The target is an acyl carrier protein from Actinomycetes, a small helical protein of the kind that ferries growing acyl chains between enzymes. The site centres on a helix whose Ser42, Leu43, Ala44, Phe46 and Asn47 form a largely nonpolar face. Just before that helix lies a loop bearing Gly39, Tyr40 and Asp41. One flank runs from Cys16 through Ala17 and Gly18 into the acidic Glu19, Asp20 and Glu21, and the other holds Val65 and Asp66.

Target sequence: MERFGIDELITLLRECAGEDESAALSGGDILDAEFEELGYDSLALFNTVNRIERDYRVRLPDHVVDEARTPRALIRAVSERLAEPA

Starting binder, a minibinder of 86 residues: SKEEEIKKLEEKLEVYKEFEEIEEKYPEEFEELLDSILEILLSLGEINENTYETVRRGPKPHQLLKLYISFKIKRYEKKIKKLKNQ

The predicted pose of the binder on its target:
């Protein structure tokens, strides 16, 4: 079973949102910081979610982009989908 | 005010609907206008500069933008309907 955690998310955010926003990711515990506070707009998050769906072969509901406001919330949403049987 | 907020959302919705129409009727022009479309989104505050550069230089930016436009139309329509029903 694949895992999706903070290290995996940081890697994808750097690839999907660029390096200047990635500098905020190096600054400590970000799990509960809102993506907007970290400098990520909705297209950056949309790009990241599409990348997660492709790489992990999961389908995330559209409301995840709107409702998963923090890394913790997004990681949980992805992990719940990975735990579901095929 | 509520009426002012609805007007602002409707103006943004119209921009995204114009982009959708170009993609549906003129897909070659849509691809040629990628940078211009992203610049408009940047000027509207819908995306930031890091996202602009990352998407433009990333894989399949026109496919990502096509999906994002459809997503944003649904999001703005939902917000407007909710406000009008208050």
């Amino acid at each position: 079973m694949e895992r999706f955690g903070i290290d995996e998310l940081i890697t994808l955010l750097r690839e999907c949102a660029g390096e200047d926003e990635s500098a905020a990711l190096s600054g400590g515990d970000i799990l509960d910081a809102e993506f907007e506070e970290l400098g990520y707009d909705s297209l950056a998050l949309f790009n990241t979610v599409n990348r997660i769906e492709r790489d992990y072969r999961v389908r995330l509901p559209d409301h995840v982009v709107d409702e998963a406001r923090t890394p913790r919330a997004l990681i949980r949403a992805v992990s719940e989908r990975l735990a579901e049987p095929a | 005010s509520k009426e002012e907020e609805i007007k602002k959302l409707e103006e943004k919705l119209e921009v995204y609907k114009e982009f959708e129409e170009i993609e549906e009727k003129y897909p070659e022009e849509f691809e040629e206008l990628l940078d211009s479309i992203l610049e408009i989104l940047l000027s509207l505050g819908e995306i930031n500069e890091n996202t602009y550069e990352t998407v433009r230089r990333g894989p399949k930016p026109h496919q990502l933008l096509k999906l994002y436009i459809s997503f944003k139309i649904k999001r703005y329509e939902k917000k407007i309907k909710k406000l009008k029903n208050q």

All structures and outcomes here were computed rather than measured, so every change in binding is a prediction. The starting binder met the site with its third helix, its fourth helix and the loop leading into the third.

The first variant, I47Y+N48V+L64V, scored far below the starting design and could not be placed on the target with confidence. The binder's Ile47 had rested against target Asp41 and Leu43, its Asn48 had hydrogen-bonded to Glu21, Gly39 and Asp41, and its Leu64 had covered Leu43, Phe46 and Asn47. Added bulk, a lost polar side chain and a shorter hydrophobic one could each have contributed.

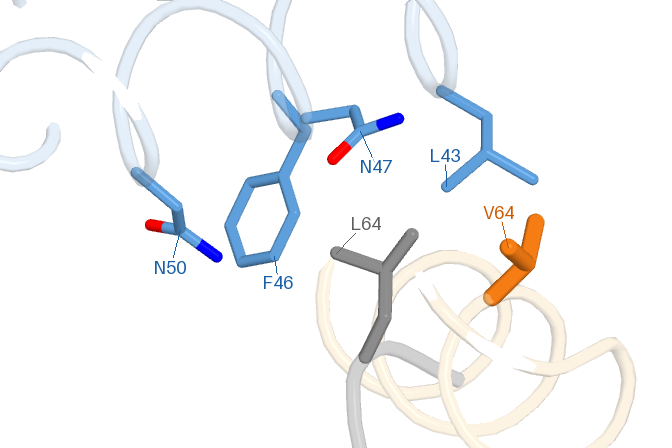
L64V is overlaid on the earlier pose, with the old side chain gray, the new one orange, and target Leu43, Phe46, Asn47 and Asn50 blue. Throughout, dashed lines are the polar contacts of just the one model drawn; the text follows the consensus of the predictions, so the two can differ.

L67D scored level with the starting design, which remained the running best. Leucine at this position in the binder's fourth helix lay against target Phe46, and aspartate did too. That a charged group could stand in for a hydrophobic one suggests a partly exposed contact at the rim of the interface.

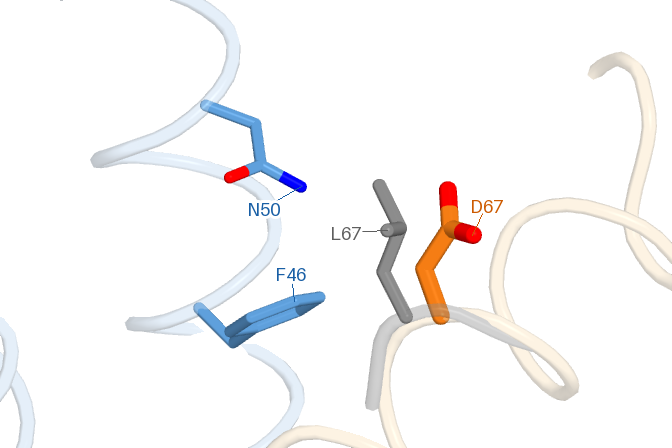
L67D is shown beside target Phe46 and Asn50.

N48D fell far below the running best, with no reliable bound structure. The binder's Asn48 had bonded to target Glu21 and the backbone of Gly39, while its own backbone bonded to Asp41. Aspartate has nearly the same shape, but it lacks the amide that donates hydrogen bonds and brings a negative charge to an acidic surface. Either difference could explain the loss.

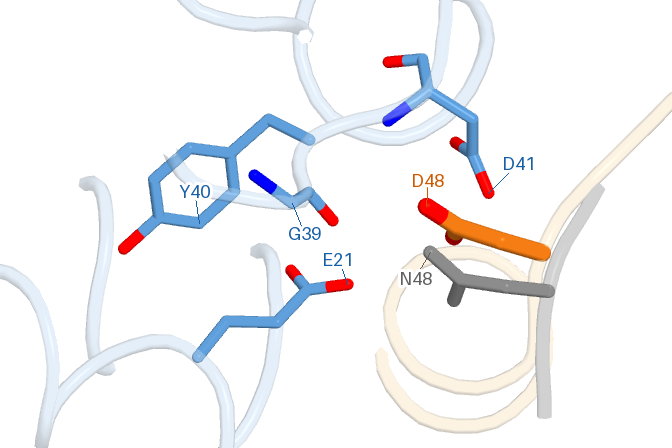
N48D is overlaid on the earlier pose near target Glu21, Gly39, Tyr40 and Asp41.

With N48H+L64H+F71Y, the score dropped far below the running best and the binding mode became uncertain. Besides replacing the amide at binder position 48, the variant put polar groups where Leu64 and Phe71 had met the nonpolar surface around target Phe46. Burying such groups without partners is usually costly, though no single edit can be blamed.

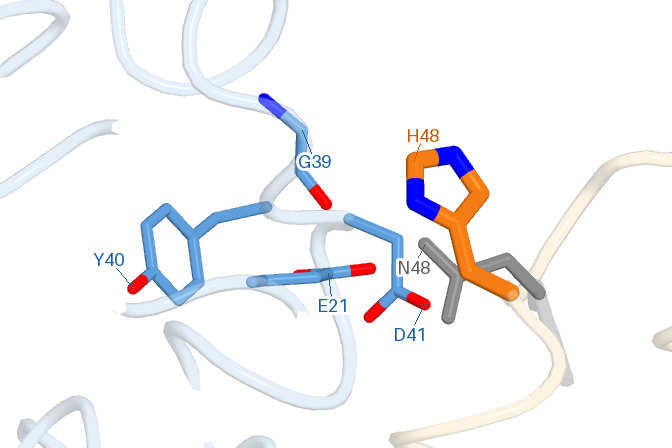
N48H is shown with target Glu21, Gly39, Tyr40 and Asp41.

N50H+L67Y+Y68F scored below the running best. The binder's His50 gained a hydrogen bond to target Glu21, and Tyr67 kept the contact with Phe46. Phe68 still lay against Leu43 and Phe46 but lacked the hydroxyl with which Tyr68 had bonded to Ser42. The binder's Thr54 also lost its bond to the Gly18 backbone. The missing Ser42 bond is a plausible cause, but it was not tested alone.

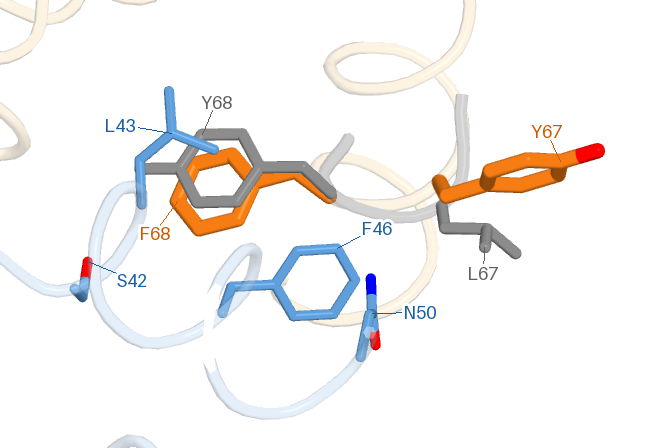
Y68F and L67Y are shown with target Ser42, Leu43, Phe46 and Asn50.

E46K+N48E+F71L came out far below the running best and gave no trustworthy pose. The binder's Glu46 had only grazed target Asp41 and Ser42, whereas Phe71 had spanned Phe46 and Val65. Glutamate at binder position 48 probably shared the drawbacks of aspartate, although the other two edits may have mattered as well.

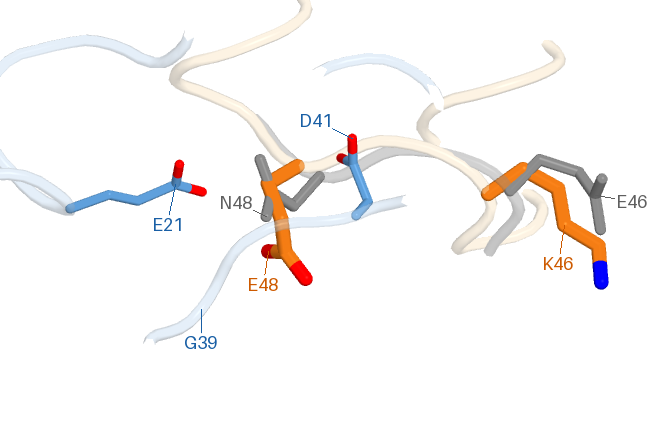
N48E and E46K are overlaid on the earlier pose near target Glu21, Gly39 and Asp41.

N50R scored above the starting design and became the running best. Near the start of the binder's third helix, Asn50 had contacted only target Glu21. Arginine lay along Gly18, Gly39 and Tyr40, formed a salt bridge with Asp20 and hydrogen-bonded to the backbone of Leu38. Elsewhere, the binder's Arg75 gained a contact with target His63, and Thr54 lost its bond to Gly18. A long, positively charged donor appears well suited to the acidic groups and backbone carbonyls of these two target loops.

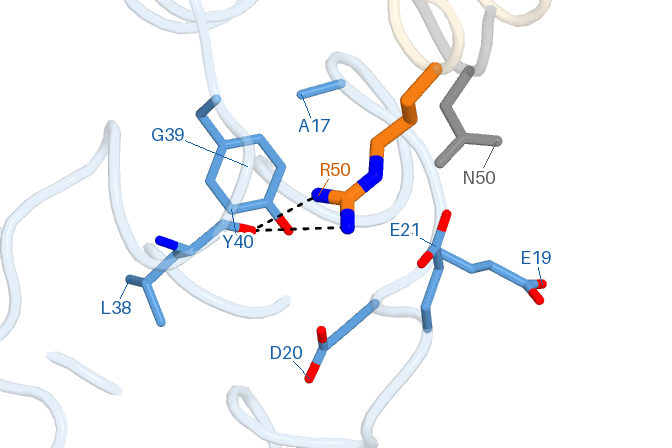
N50R is shown among target Ala17, Asp20, Glu21, Leu38, Gly39 and Tyr40.

R50H+T51K+T54W scored far below the running best, and its position on the target was unresolved. The variant gave up the reach of the binder's Arg50 and the hydrogen bond from Thr51 to target Asp41. It also set large side chains where small threonines had fitted against Leu43, Ala17 and Gly18, so crowding is one likely factor.

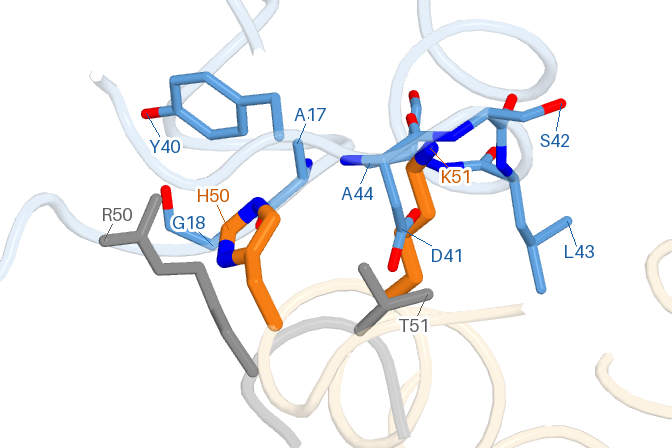
R50H and T51K are overlaid on the earlier pose near target Ala17, Gly18, Tyr40, Asp41 and Leu43.

P61A left the score essentially unchanged and was not kept. Neither residue at this position in the binder's fourth helix made a lasting contact with the target. Contacts from the binder's Ile47 to target Asp41 and from Arg75 to His63 disappeared without evident cost.

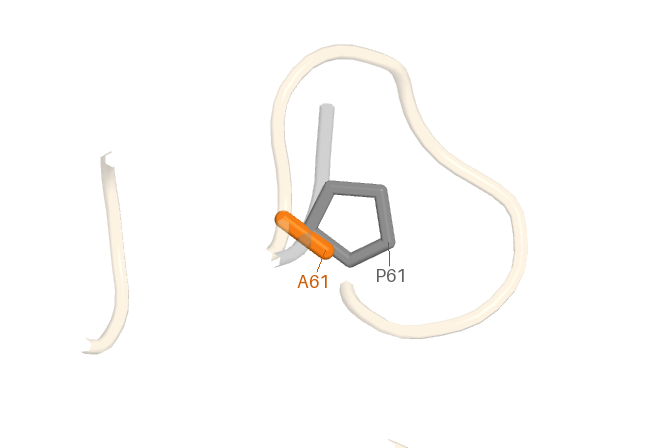
P61A is shown with no target residue close enough to draw.

T51F put the score far below the running best and left no dependable model of the complex. The binder's Thr51 had hydrogen-bonded to target Asp41 while nestling against both that residue and Leu43. Phenylalanine cannot make the bond and needs much more room, so this position seems to call for a small polar side chain.

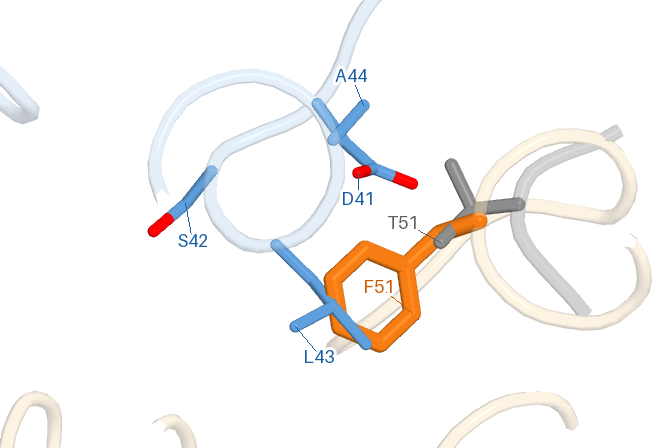
T51F is overlaid on the earlier pose against target Asp41, Ser42, Leu43 and Ala44.

I47L+N48S+V55I also landed far below the running best, without a well-defined pose. The binder's Ile47 and Val55 had both touched target Leu43, and Asn48 had held the Gly39 backbone. Each edit was chemically mild, but serine has less reach than asparagine, and the other two changed the shape presented to Leu43. The fit here may be tight.

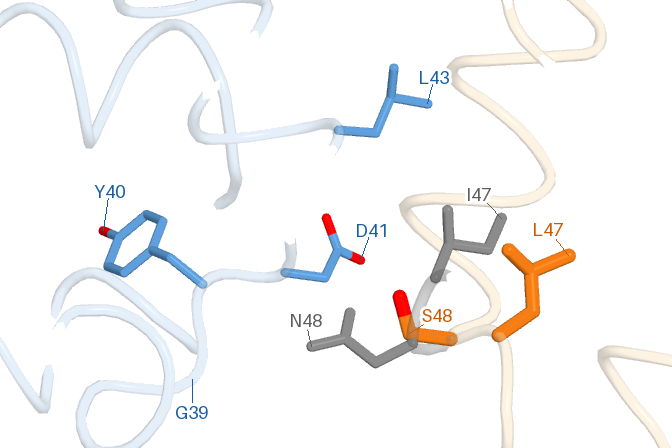
N48S and I47L are shown with target Gly39, Tyr40, Asp41 and Leu43.

R50E scored far below the running best, and no convincing complex emerged. Where the binder's arginine had paired with target Asp20 and donated a bond to the Leu38 backbone, glutamate offered a like charge and no donor. Since neutral asparagine had supported a bound pose, repulsion from the acidic loop probably added to the loss of contacts.

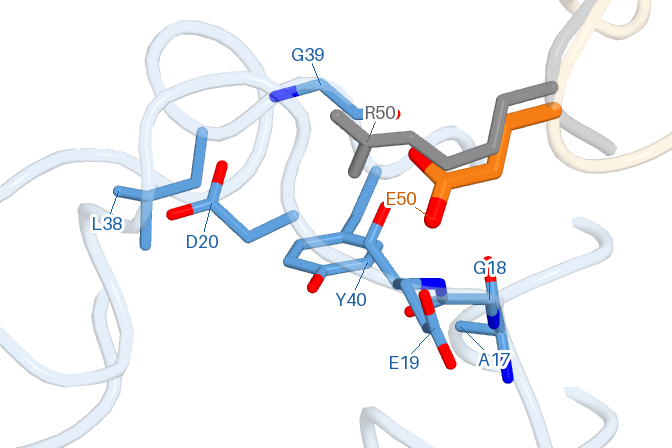
R50E is overlaid on the earlier pose near target Glu19, Asp20, Leu38, Gly39 and Tyr40.

For N48L+L67I+Y68M, the result was a score far below the running best. The binder's Leu48 kept the backbone bond to target Asp41 but lost the bond to Gly39. Ile67 still touched Phe46, while Met68 lost both that contact and the hydrogen bond to Ser42. The binder's Arg50 moved away from Leu38, Gly39 and Tyr40 toward Ala17. Nonpolar replacements thus kept some packing but shed polar links that may hold the binder in register.

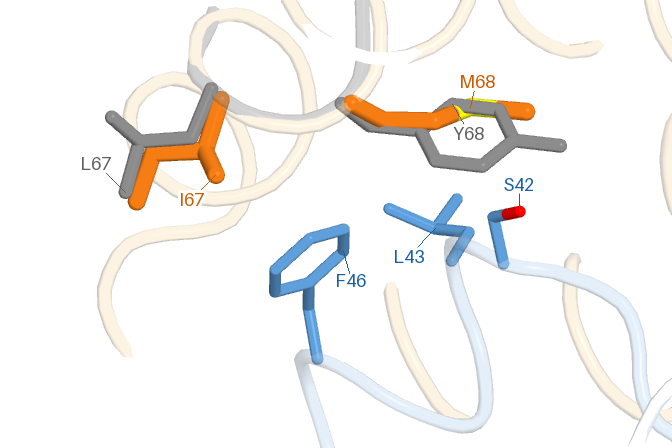
Y68M and L67I are shown with target Ser42, Leu43 and Phe46, with the old binder overlaid on the new pose.

E46M scored far below the running best and yielded no credible pose. The binder's Glu46, in the loop before the third helix, had merely brushed target Asp41, so the contacts do not explain the result. An effect on the shape of the binder's own loop is possible.

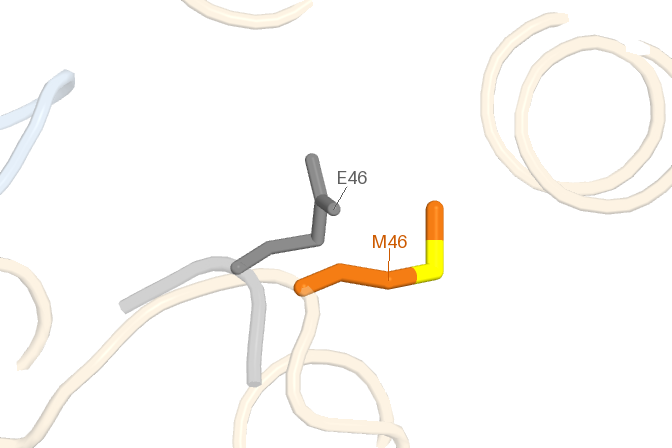
E46M is overlaid on the earlier pose, with no target residue close enough to draw.

R50K+T51L+Y68T finished far below the running best, and the binder adopted a different pose. Its Lys50 found no steady partner, and Leu51 only skimmed target Leu43, without the bond to Asp41. Thr68 bonded to Ser42 but lost the packing that the tyrosine ring had made with Leu43 and Phe46. Keeping a positive charge at 50 and a hydroxyl at 68 was not enough in this combination.

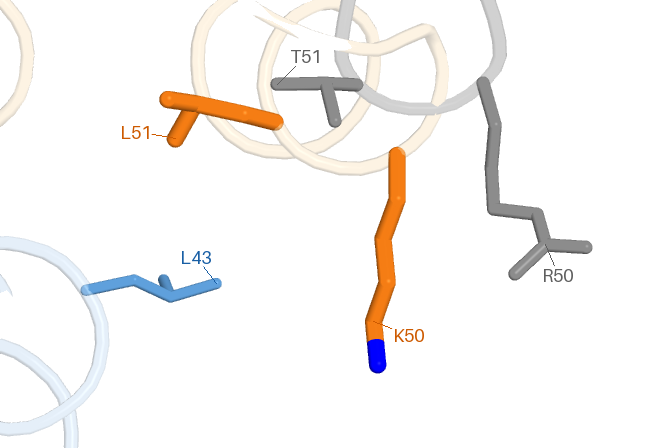
R50K and T51L are shown near target Leu43, with the old binder overlaid on the new pose.

E46D+Y68L+R75Q scored far below the running best, with the placement of the binder in doubt. The edits shortened the binder's Glu46, removed the ring and hydroxyl that Tyr68 had presented to target Ser42, Leu43 and Phe46, and took away the charge with which Arg75 had paired with Asp66. Their separate effects are unknown.

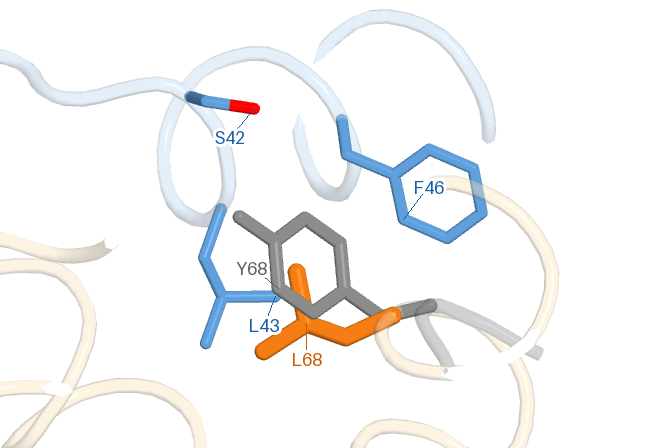
Y68L is overlaid on the earlier pose beside target Ser42, Leu43 and Phe46.

E31T+T54V+L67D scored above the running best and took its place, with all three edits carried forward alongside N50R. Position 31, in the binder's second helix, had no steady target contact before or after. Val54 rested on target Ala17, where threonine had touched both Ala17 and Gly18, and Asp67 stayed against Phe46. Valine may suit the methyl group of Ala17, and L67D alone had been neutral in the starting design, but the gain cannot be assigned to one edit.

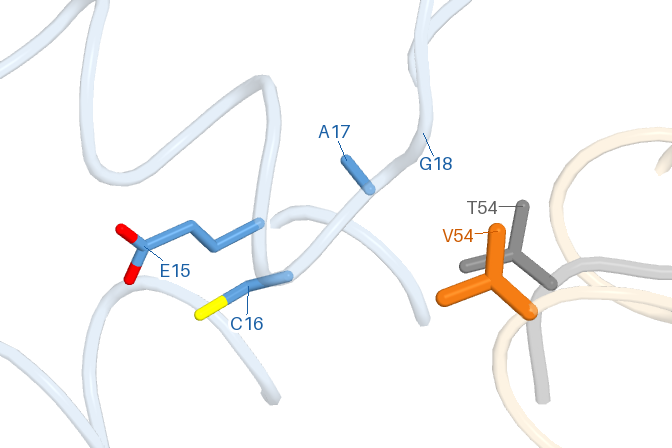
T54V is shown with target Glu15, Cys16, Ala17 and Gly18.

R50I+K72Q+R75E scored below the running best. The binder's Arg50, which now lay along target Gly18, Gly39 and Tyr40 and bonded to the Gly39 backbone, gave way to an isoleucine that scarcely reached Ala17, Gly18 and Asp20. Gln72, like the lysine before it, only grazed Ser42. Glu75 replaced the salt bridge to Asp66 with a close approach of like charges. Both lost arginines probably contributed, and new contacts from the binder's Thr51 to Ala44 and Val54 to Cys16 did not compensate.

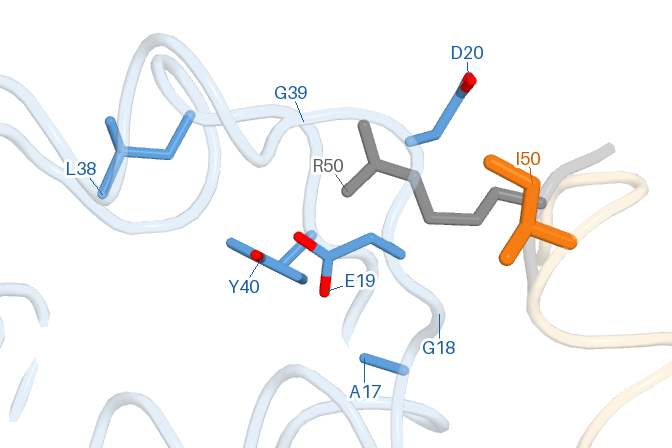
R50I is shown near target Ala17, Gly18, Asp20, Gly39 and Tyr40.

The best design overall carried E31T+N50R+T54V+L67D. It scored far above the starting design, and its interface was predicted with confidence.

Final binder: SKEEEIKKLEEKLEVYKEFEEIEEKYPEEFTELLDSILEILLSLGEINERTYEVVRRGPKPHQLLKDYISFKIKRYEKKIKKLKNQ

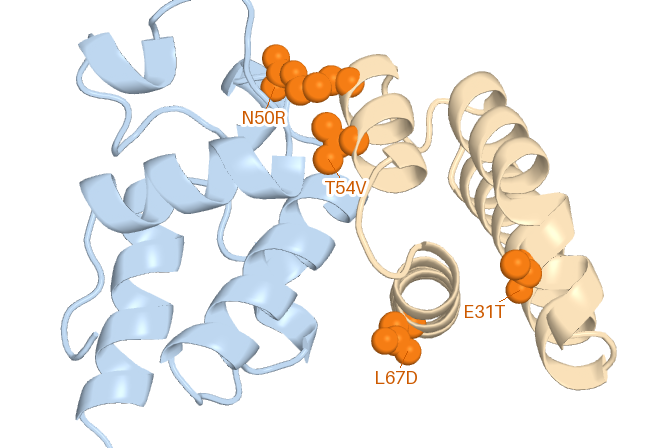
The final complex is shown with the target pale blue, the binder pale orange and the side chains that differ from the start as orange spheres.

The predictions favor a binder that covers the target's nonpolar patch and anchors itself at the polar edges. In the best design, Ile47, Val55, Leu64, Tyr68 and Phe71 enclosed target Leu43 and Phe46, with the tyrosine also bonding to Ser42 and a small Val54 resting on Ala17. Most of these positions were changed only in combination, so their individual worth is less certain. Binder position 67, at the rim, tolerated aspartate.

Single edits gave firmer evidence for a neutral amide at binder position 48 beside target Gly39, a small hydrogen-bonding threonine at 51 against Asp41, and arginine at 50 reaching between the target's loops. They also favored keeping the binder's Glu46, for reasons the contacts did not reveal. Arginine at 75 complemented target Asp66 on the opposite flank. The changes to avoid, according to the predictions, are negative charge at binder positions 48 and 50, bulk at 51, and probably an acid at 75 or the loss of the tyrosine at 68.